The target is tRNA 2-thiouridine synthesizing protein B from Acinetobacter rudis: MTSPDKSLYLVQSDYEKTLPILERIETIYSENDSIILMGEAVLHYMNQFLIEKSRIYILESELGLLNEELAPSHIKLLNSSQFADLVLEYNRCITFK

The starting binder is an antibody Fv: VH: QVQLVQSGAEVKKPGSSVKVSCKASGGTFRFYTISWVRQAPGQGLEWMGWIRQKYGPTNYAQKFQGRVIITADESSNTAYMELNSLKSEDTAVYYCAKSPLMKTKKELKEKKGPKIIWGQGTMVTVSS VL: DIVLTQTPLSLPVSLGDQASISCRSSQSYDPKTRQFVLHWYLQKPGQSPKLLIYKVSNRQSGVPDRFSGSGSGTDFTLKISRVEAEDLGVYFCSQRTWTLIWTFGAGTKLELK

Modelled complex:
């Protein structure tokens, strides 16, 4: 079983709501936490809070939806099986919609 | 079809400022950037910066930092580029370009490249 | 700053010739990280640039198959297998980063002998 101090944040919010959500996450974020940006939230990949972090993820399938299809240096890509494995590493997953 | 229409040609004296407009019509991208690129006569293309519509963050090329101001007015669907302290070297055609931030799922299936819509260009001449 | 160096700056051809245009980037391309992307544009006189090749080797919709792009690391090439009159103009390589910074080569003018 995983550590109770370790959270996975699934950020699936609309573009407009994502900035406040990232601000909330920033207040509770710890160094072992992970963030997955999904859907329109992916467009916030340049957010200053996220640039500093090592455990920020985007689904590989959603990278193709970006107009330039570029992977920022601070963000890791997940295929479907890696996504499932990552979710299973955490006993606390919080979804923002 | 989205079209970008830029303001007309301008003749300016050194030390003055110019503000070029770029109005989009014929459709919308919900999430997009407006980039400004200039081309001196007989020369190559030079990126000046972009603005991200919606929240308005900007990114300027270091060469123009402090002299360029890129803004957007969402209500009129118009972006602006203002260049201050003009010199003769600033004589160029100024282009705006609009790019969506995301493809649609249909566009992904069709394996299309990145979308960019260019304005027609605005000639700015700086002479004494 | 990233520099894109194109050679040649002028490329005189006869119709039907092969043409080859080189672009060298001061920053090495690594497809695994996808930190930036290299594109090719054609600008005809009095017109804005048009995208020909995106992500090194992919032809944009409507671009004839006589155009091809290749390259890796710092060295990239655009080839035209049989030049036609409609291909004349100035070719630019460009590099776009994940922060959407945009860099252009100086251009290669493809012109008739």
């Amino acid at each position: 079983m995983t550590s109770p101090d370790k959270s996975l944040y699934l950020v699936q919010s609309d573009y407009e709501k994502t900035l406040p959500i990232l601000e909330r996450i920033e207040t509770i974020y710890s160094e072992n936490d992970s963030i997955i940006l999904m859907g329109e939230a992916v467009l916030h990949y340049m957010n200053q809070f996220l640039i500093e972090k090592s455990r920020i993820y985007i689904l590989e399938s959603e990278l193709g939806l970006l107009n330039e299809e570029l992977a920022p240096s601070h963000i890791k890509l997940l295929n479907s099986s890696q996504f499932a494995d990552l979710v299973l590493e955490y006993n606390r997953c919080i979804t923002f919609k | 079809q989205v079209q970008l229409v830029q303001s007309g040609a301008e003749v300016k004296k050194p030390g003055s400022s110019v503000k070029v407009s770029c109005k989009a019509s014929g459709g919308t991208f919900r999430f997009y950037t407006i980039s400004w690129v200039r081309q001196a006569p007989g020369q190559g293309l030079e990126w000046m910066g972009w603005i991200r519509q919606k929240y308005g963050p900007t990114n300027y090329a270091q060469k123009f930092q402090g002299r360029v101001i890129i803004t957007a007015d969402e209500s009129s669907n118009t972006a602006y580029m203002e260049l201050n302290s003009l010199k003769s070297e600033d004589t160029a055609v100024y282009y705006c370009a609009k790019s969506p931030l995301m493809k649609t799922k249909k566009e992904l299936k069709e394996k299309k490249g990145p979308k960019i819509i260019w304005g027609q260009g605005t000639m700015v001449t700086v002479s004494s | 700053d990233i520099v894109l160096t194109q050679t040649p700056l002028s490329l005189p051809v006869s119709l039907g010739d092969q043409a080859s245009i080189s672009c060298r980037s001061s920053q090495s391309y690594d497809p695994k990280t996808r930190q930036f992307v290299l594109h090719w544009y054609l600008q005809k006189p009095g017109q804005s640039p048009k995208l020909l090749i995106y992500k090194v080797s992919n032809r944009q919709s409507g671009v004839p198959d006589r155009f091809s792009g290749s390259g890796s690391g710092t060295d990239f090439t655009l080839k035209i297998s049989r030049v036609e009159a409609e291909d004349l103009g100035v070719y630019f390589c460009s590099q776009r980063t994940w922060t959407l910074i945009w860099t252009f080569g100086a251009g290669t003018k493809l012109e008739l002998k």

The site centres on the target stretch from Leu63 to Ser73, which runs from a helix into a loop and mixes leucines with Asn67, Glu68 and Glu69. It also takes in Tyr15, Glu16, Glu40, Leu43, Tyr45 and Met46. Binder residues are marked HC (heavy chain) or LC (light chain) and numbered sequentially along each chain; unmarked residues are the target's. All structures and outcomes here come from prediction, and none is measured. Each candidate is compared with the template, the best design so far.

## Candidate 1

Q: What does HC R52F/T104S do to the starting design?

A: Predicted affinity is higher, and this becomes the template. In CDR-H2, HC Arg52 hydrogen-bonds to the Leu43 backbone, whereas HC Phe52 rests against Tyr15. HC Ser104 gives up only a marginal contact with Leu65. Elsewhere, HC Trp50 meets Met46, HC Tyr55 gains a hydrogen bond to Glu16, and HC Lys103 reaches Leu66. Pairing two aromatic rings plausibly helps, though neither replacement is tested alone.

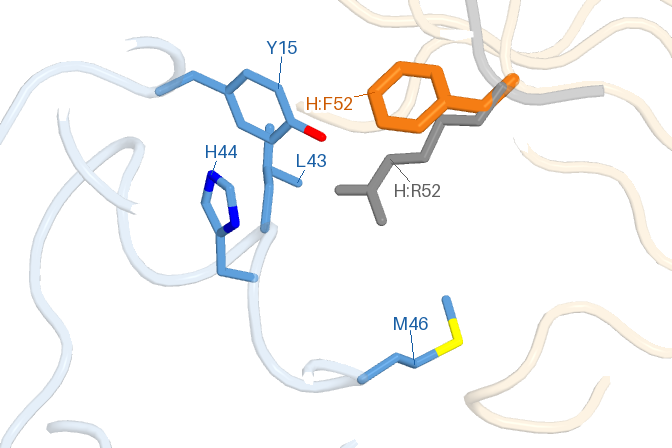
HC R52F beside Tyr15, Leu43, His44 and Met46, with the old side chain gray, the new one orange and target residues blue. Dashes in these pictures mark polar contacts in a single prediction; only those that persist from model to model count as bonds in the text.

## Candidate 2

Q: How does HC Y55R/K103I fare?

A: It underperforms the template in silico. HC Tyr55 lies against Tyr15 and bonds to Glu16, while HC Arg55 finds no lasting contact. HC Ile103 keeps the backbone hydrogen bond with Leu65 but lacks the lysine's salt bridge to Glu69 and its contact with Leu66. HC Leu108 also leaves Leu65. The pair cannot show whether either replacement is harmful by itself.

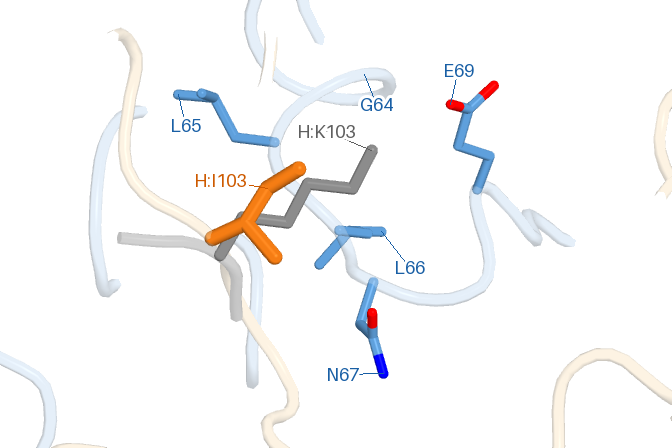
HC K103I with Leu65, Leu66, Asn67 and Glu69.

## Candidate 3

Q: What follows from LC R34S/F36Y in CDR-L1?

A: Computed binding goes down. LC Ser34 preserves the backbone hydrogen bond with Ala71 but loses the arginine's salt bridge to Glu60 and its packing against Leu63. LC residue 36 only grazes Leu70 with either ring. Contacts from HC Lys103 to Leu66 and LC Trp98 to Ala71 also disappear. Serine's short reach is a likely cause.

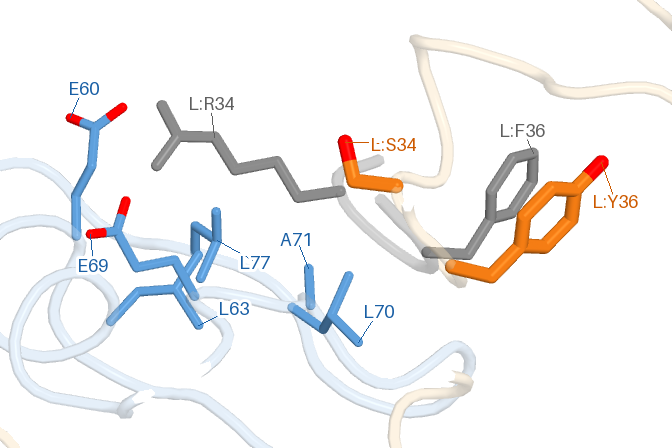
LC R34S/F36Y with Glu60, Leu63, Leu70 and Ala71.

## Candidate 4

Q: What is the effect of HC P100Y/LC T97Q?

A: Predicted affinity is about level, so the template stays. HC residue 100 bonds to Asn67 through its backbone, which tyrosine supplies just as proline does. LC residue 97 remains at the fringe of Leu70. HC Pro114 and HC Lys115 let go of Asn67, and LC Thr99 of Met46, with no evident net cost.

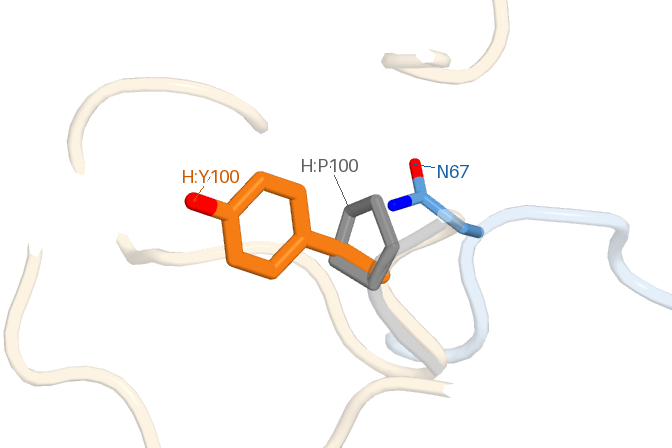
HC P100Y next to Asn67.

## Candidate 5

Q: How does HC K103Y/LC W98E compare?

A: The modelled interaction gets weaker. LC Trp98 spreads over Tyr45, Met46 and the run from Leu70 to His74, and its backbone bonds to Tyr45. LC Glu98 merely brushes Ala71 and Ser73. HC Tyr103 holds the backbone bond with Leu65 but forfeits the Glu69 salt bridge. A small charged group probably cannot substitute for the broad indole ring, although both replacements may contribute.

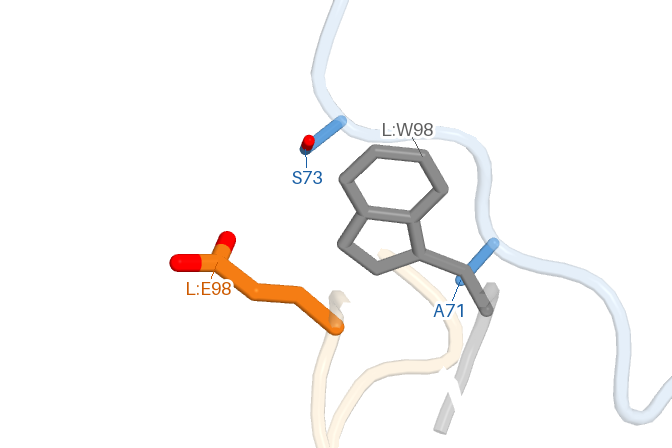
LC W98E near Ala71 and Ser73, with the old binder laid onto the new pose.

## Candidate 6

Q: What happens with HC Y55R/P57S?

A: It outperforms the template in silico and takes its place. HC Arg55 loses the tyrosine's hydrogen bond to Glu16 and hardly reaches Tyr15, and HC residue 57 has no stable contact before or after. HC Lys54 now leans on Tyr15 and LC Leu100 on Glu68, while HC Trp50 leaves Met46. The replaced residues' own contacts do not explain the gain; removing proline may let CDR-H2 settle differently.

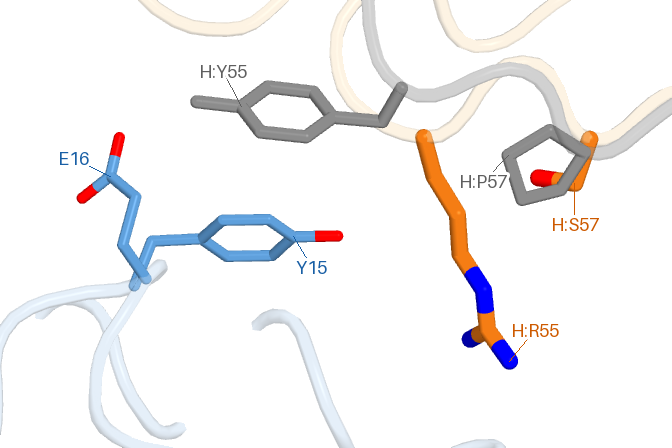
HC Y55R/P57S with Tyr15 and Glu16.

## Candidate 7

Q: Where does LC R34Y/T97F land?

A: It scores far below the template. LC Arg34 lies along Leu63 and Leu77 and shares a backbone hydrogen bond with Ala71. LC Tyr34 trades all of this for contact with Leu70, and the antibody docks differently. LC Phe97 makes a backbone bond to Asn67 where threonine only skirts Leu70, but this apparently does not compensate.

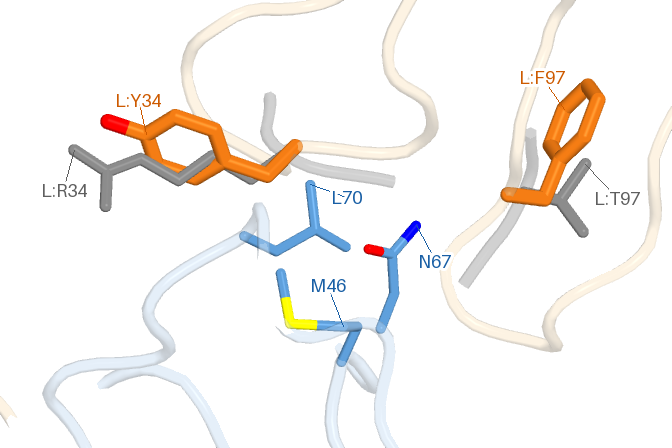
LC R34Y/T97F with Met46, Asn67 and Leu70, the old binder overlaid on the new pose.

## Candidate 8

Q: What comes of HC R30K/LC H39Y?

A: Predicted affinity is lower. HC Arg30 forms salt bridges with both Glu16 and Glu40, but HC Lys30 keeps only Glu40. LC Tyr39 hydrogen-bonds to Glu68 as the histidine does, while some packing elsewhere on Leu66, Glu68 and Ala71 is lost. Arginine's wide guanidinium group seems better able to span these acids than lysine's amine.

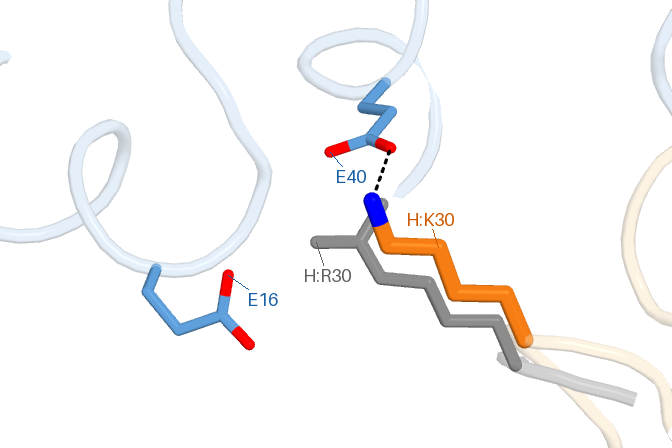
HC R30K with Glu16 and Glu40.

## Candidate 9

Q: How does the template respond to LC R34Y/Q35T?

A: Computed binding goes down. LC Tyr34 again sits on Leu70 in an altered pose, without the arginine's hold on Leu63, Leu77 and Ala71. LC Thr35 drops the glutamine's contact with Ser73. Seeing this with different partner replacements suggests that the tyrosine drives the rearrangement.

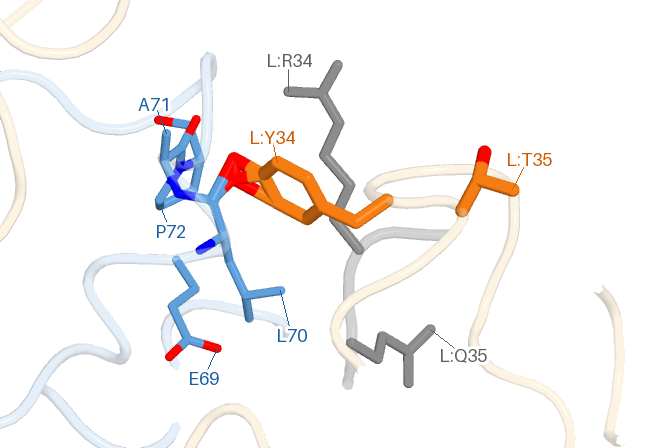
LC R34Y/Q35T with Glu69 through Pro72, the old binder overlaid on the new pose.

## Candidate 10

Q: What about HC K115N/LC R34P?

A: The modelled interaction gets much weaker. HC Asn115 lacks the backbone bond that HC Lys115 makes to Asn67. LC Pro34 contacts Leu70 in place of Leu63, Leu77 and Ala71, and the pose changes. Proline restricts the backbone and has no amide hydrogen, which may prevent the pairing with Ala71, though the HC replacement could share the blame.

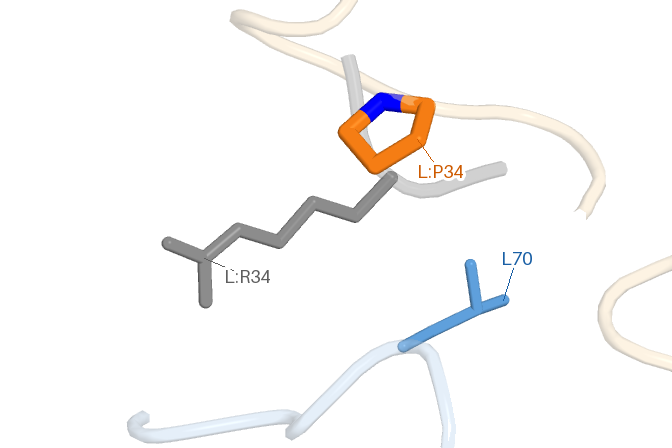
LC R34P beside Leu70, with the old binder laid onto the new pose.

## Candidate 11

Q: What does HC R30T/F52P bring?

A: Predicted affinity is far lower. HC Thr30 loses the salt bridges to Glu16 and Glu40, and HC Pro52 loses the ring contact with Tyr15. HC Trp50 regains Met46, but the LC Arg96 salt bridge and LC Leu100 packing at Glu68 both go. The shorter side chains presumably leave the patch around Tyr15 poorly held.

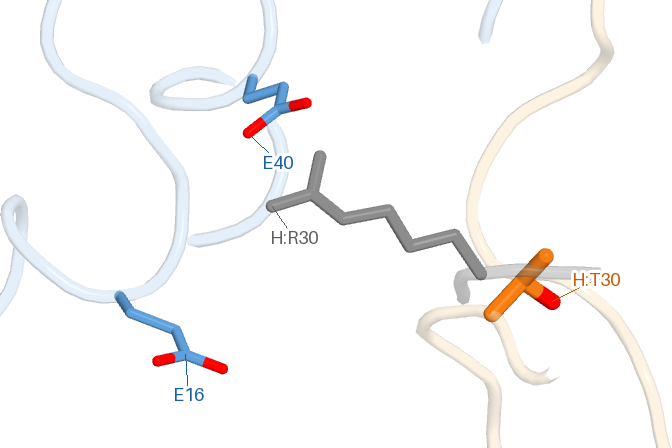
HC R30T with Glu16 and Glu40.

## Candidate 12

Q: How does HC K103I/LC I101T turn out?

A: Computed binding goes up, and both replacements enter the template. HC Ile103 keeps the backbone bond and packing with Leu65, a reasonable partner for a nonpolar side chain, while giving up Leu66, Asn67 and the Glu69 salt bridge. LC residue 101 has no persistent target contact in either form, so the contacts leave the gain unexplained. Both replacements from candidate 2 are now present, which suggests that their effect depends on the surrounding sequence.

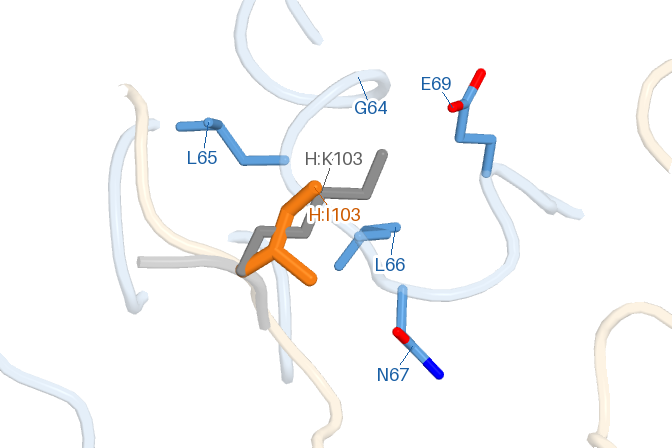
HC K103I with Gly64, Leu65, Asn67 and Glu69.

## Candidate 13

Q: What results from HC P100A/S104F in CDR-H3?

A: It underperforms badly in silico. In the template, HC Pro100 touches and bonds to Asn67, and HC Ser104 just skims Leu65. The candidate cannot be placed reliably, so its contacts are unknown. Since HC position 100 accepts tyrosine in candidate 4, crowding by HC Phe104 is one possibility, but an effect of alanine is not excluded.

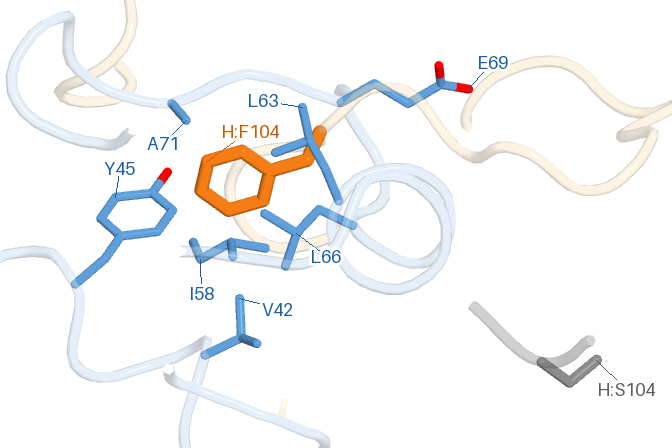
HC S104F laid onto the earlier design's pose, near Tyr45, Leu63, Leu66 and Glu69.

## Candidate 14

Q: How does HC F31S/LC L100R perform?

A: Computed binding falls steeply. The template's HC Phe31 nestles among Tyr15, Glu40 and Leu43, and LC Leu100 rests on Glu68. No trustworthy pose emerges for the candidate. Serine would probably leave the ring's space unfilled, but the arginine's part cannot be separated out.

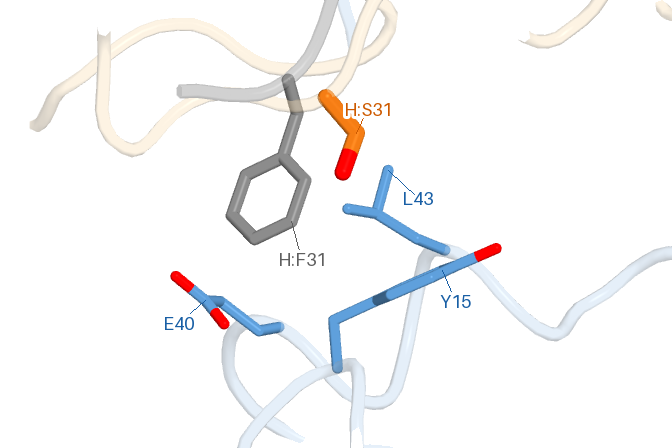
HC F31S with Tyr15, Glu40 and Leu43.

## Candidate 15

Q: What changes with HC I103D/LC F36M?

A: This candidate scores far below the template. HC Asp103 loses both the packing and the backbone bond with Leu65, and LC Met36 loses a faint contact with Leu70. The binder shifts, and HC Pro100 and HC Leu101 no longer bond to Asn67. Lysine, isoleucine and tyrosine all preserve the Leu65 bond, so a short acid may be ill suited beside Leu65 and the like-charged Glu69.

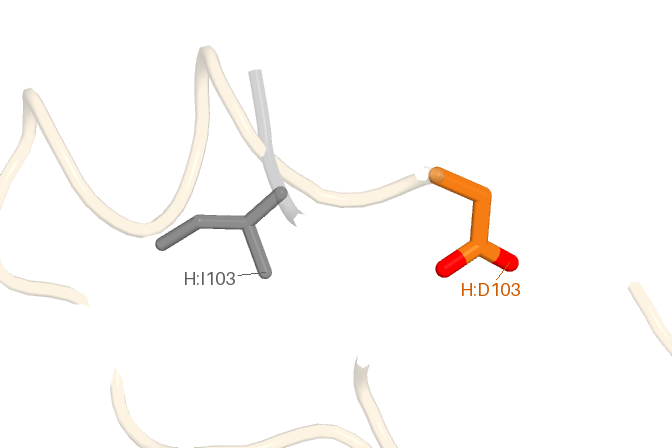
HC I103D, with the old binder laid onto the new pose.

## The resulting design

The best design is candidate 12, which carries HC R52F/Y55R/P57S/K103I/T104S and LC I101T: VH: QVQLVQSGAEVKKPGSSVKVSCKASGGTFRFYTISWVRQAPGQGLEWMGWIFQKRGSTNYAQKFQGRVIITADESSNTAYMELNSLKSEDTAVYYCAKSPLMISKKELKEKKGPKIIWGQGTMVTVSS VL: DIVLTQTPLSLPVSLGDQASISCRSSQSYDPKTRQFVLHWYLQKPGQSPKLLIYKVSNRQSGVPDRFSGSGSGTDFTLKISRVEAEDLGVYFCSQRTWTLTWTFGAGTKLELK

Its predicted affinity is far higher than that of the start, and its interface is modelled with moderate confidence.

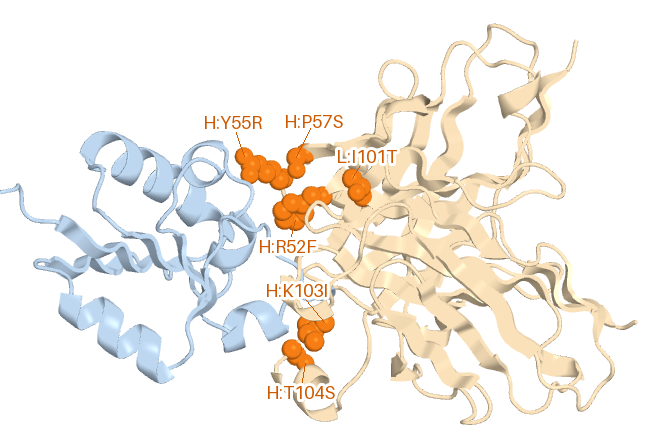
The whole final complex, with the target pale blue, the binder pale orange and side chains that differ from the start as orange spheres.

The predictions favor a CDR-H3 that grips the target through backbone hydrogen bonds, from HC positions 100, 101 and 115 to Asn67 and from HC position 103 to Leu65. Nonpolar HC Met102, HC Ile103 and HC Leu108 cover Leu65. They also favor arginine at HC position 30 to bridge Glu16 and Glu40, and aromatic rings at HC positions 31 and 52 against Tyr15.

On the light chain, they favor the long LC Arg34 across Leu63 and Leu77 and the broad LC Trp98 over Tyr45, Met46 and Leu70. The target's acidic loop is met by LC His39 and LC Arg96 at Glu68 and by LC Lys55 at Glu69.

Because the replacements come in pairs, each warning is an inference. The predictions argue against acids at HC position 103 or LC position 98, against serine, tyrosine or proline at LC position 34, against smaller side chains at HC positions 30, 31 and 52, and more tentatively against bulk at HC position 104.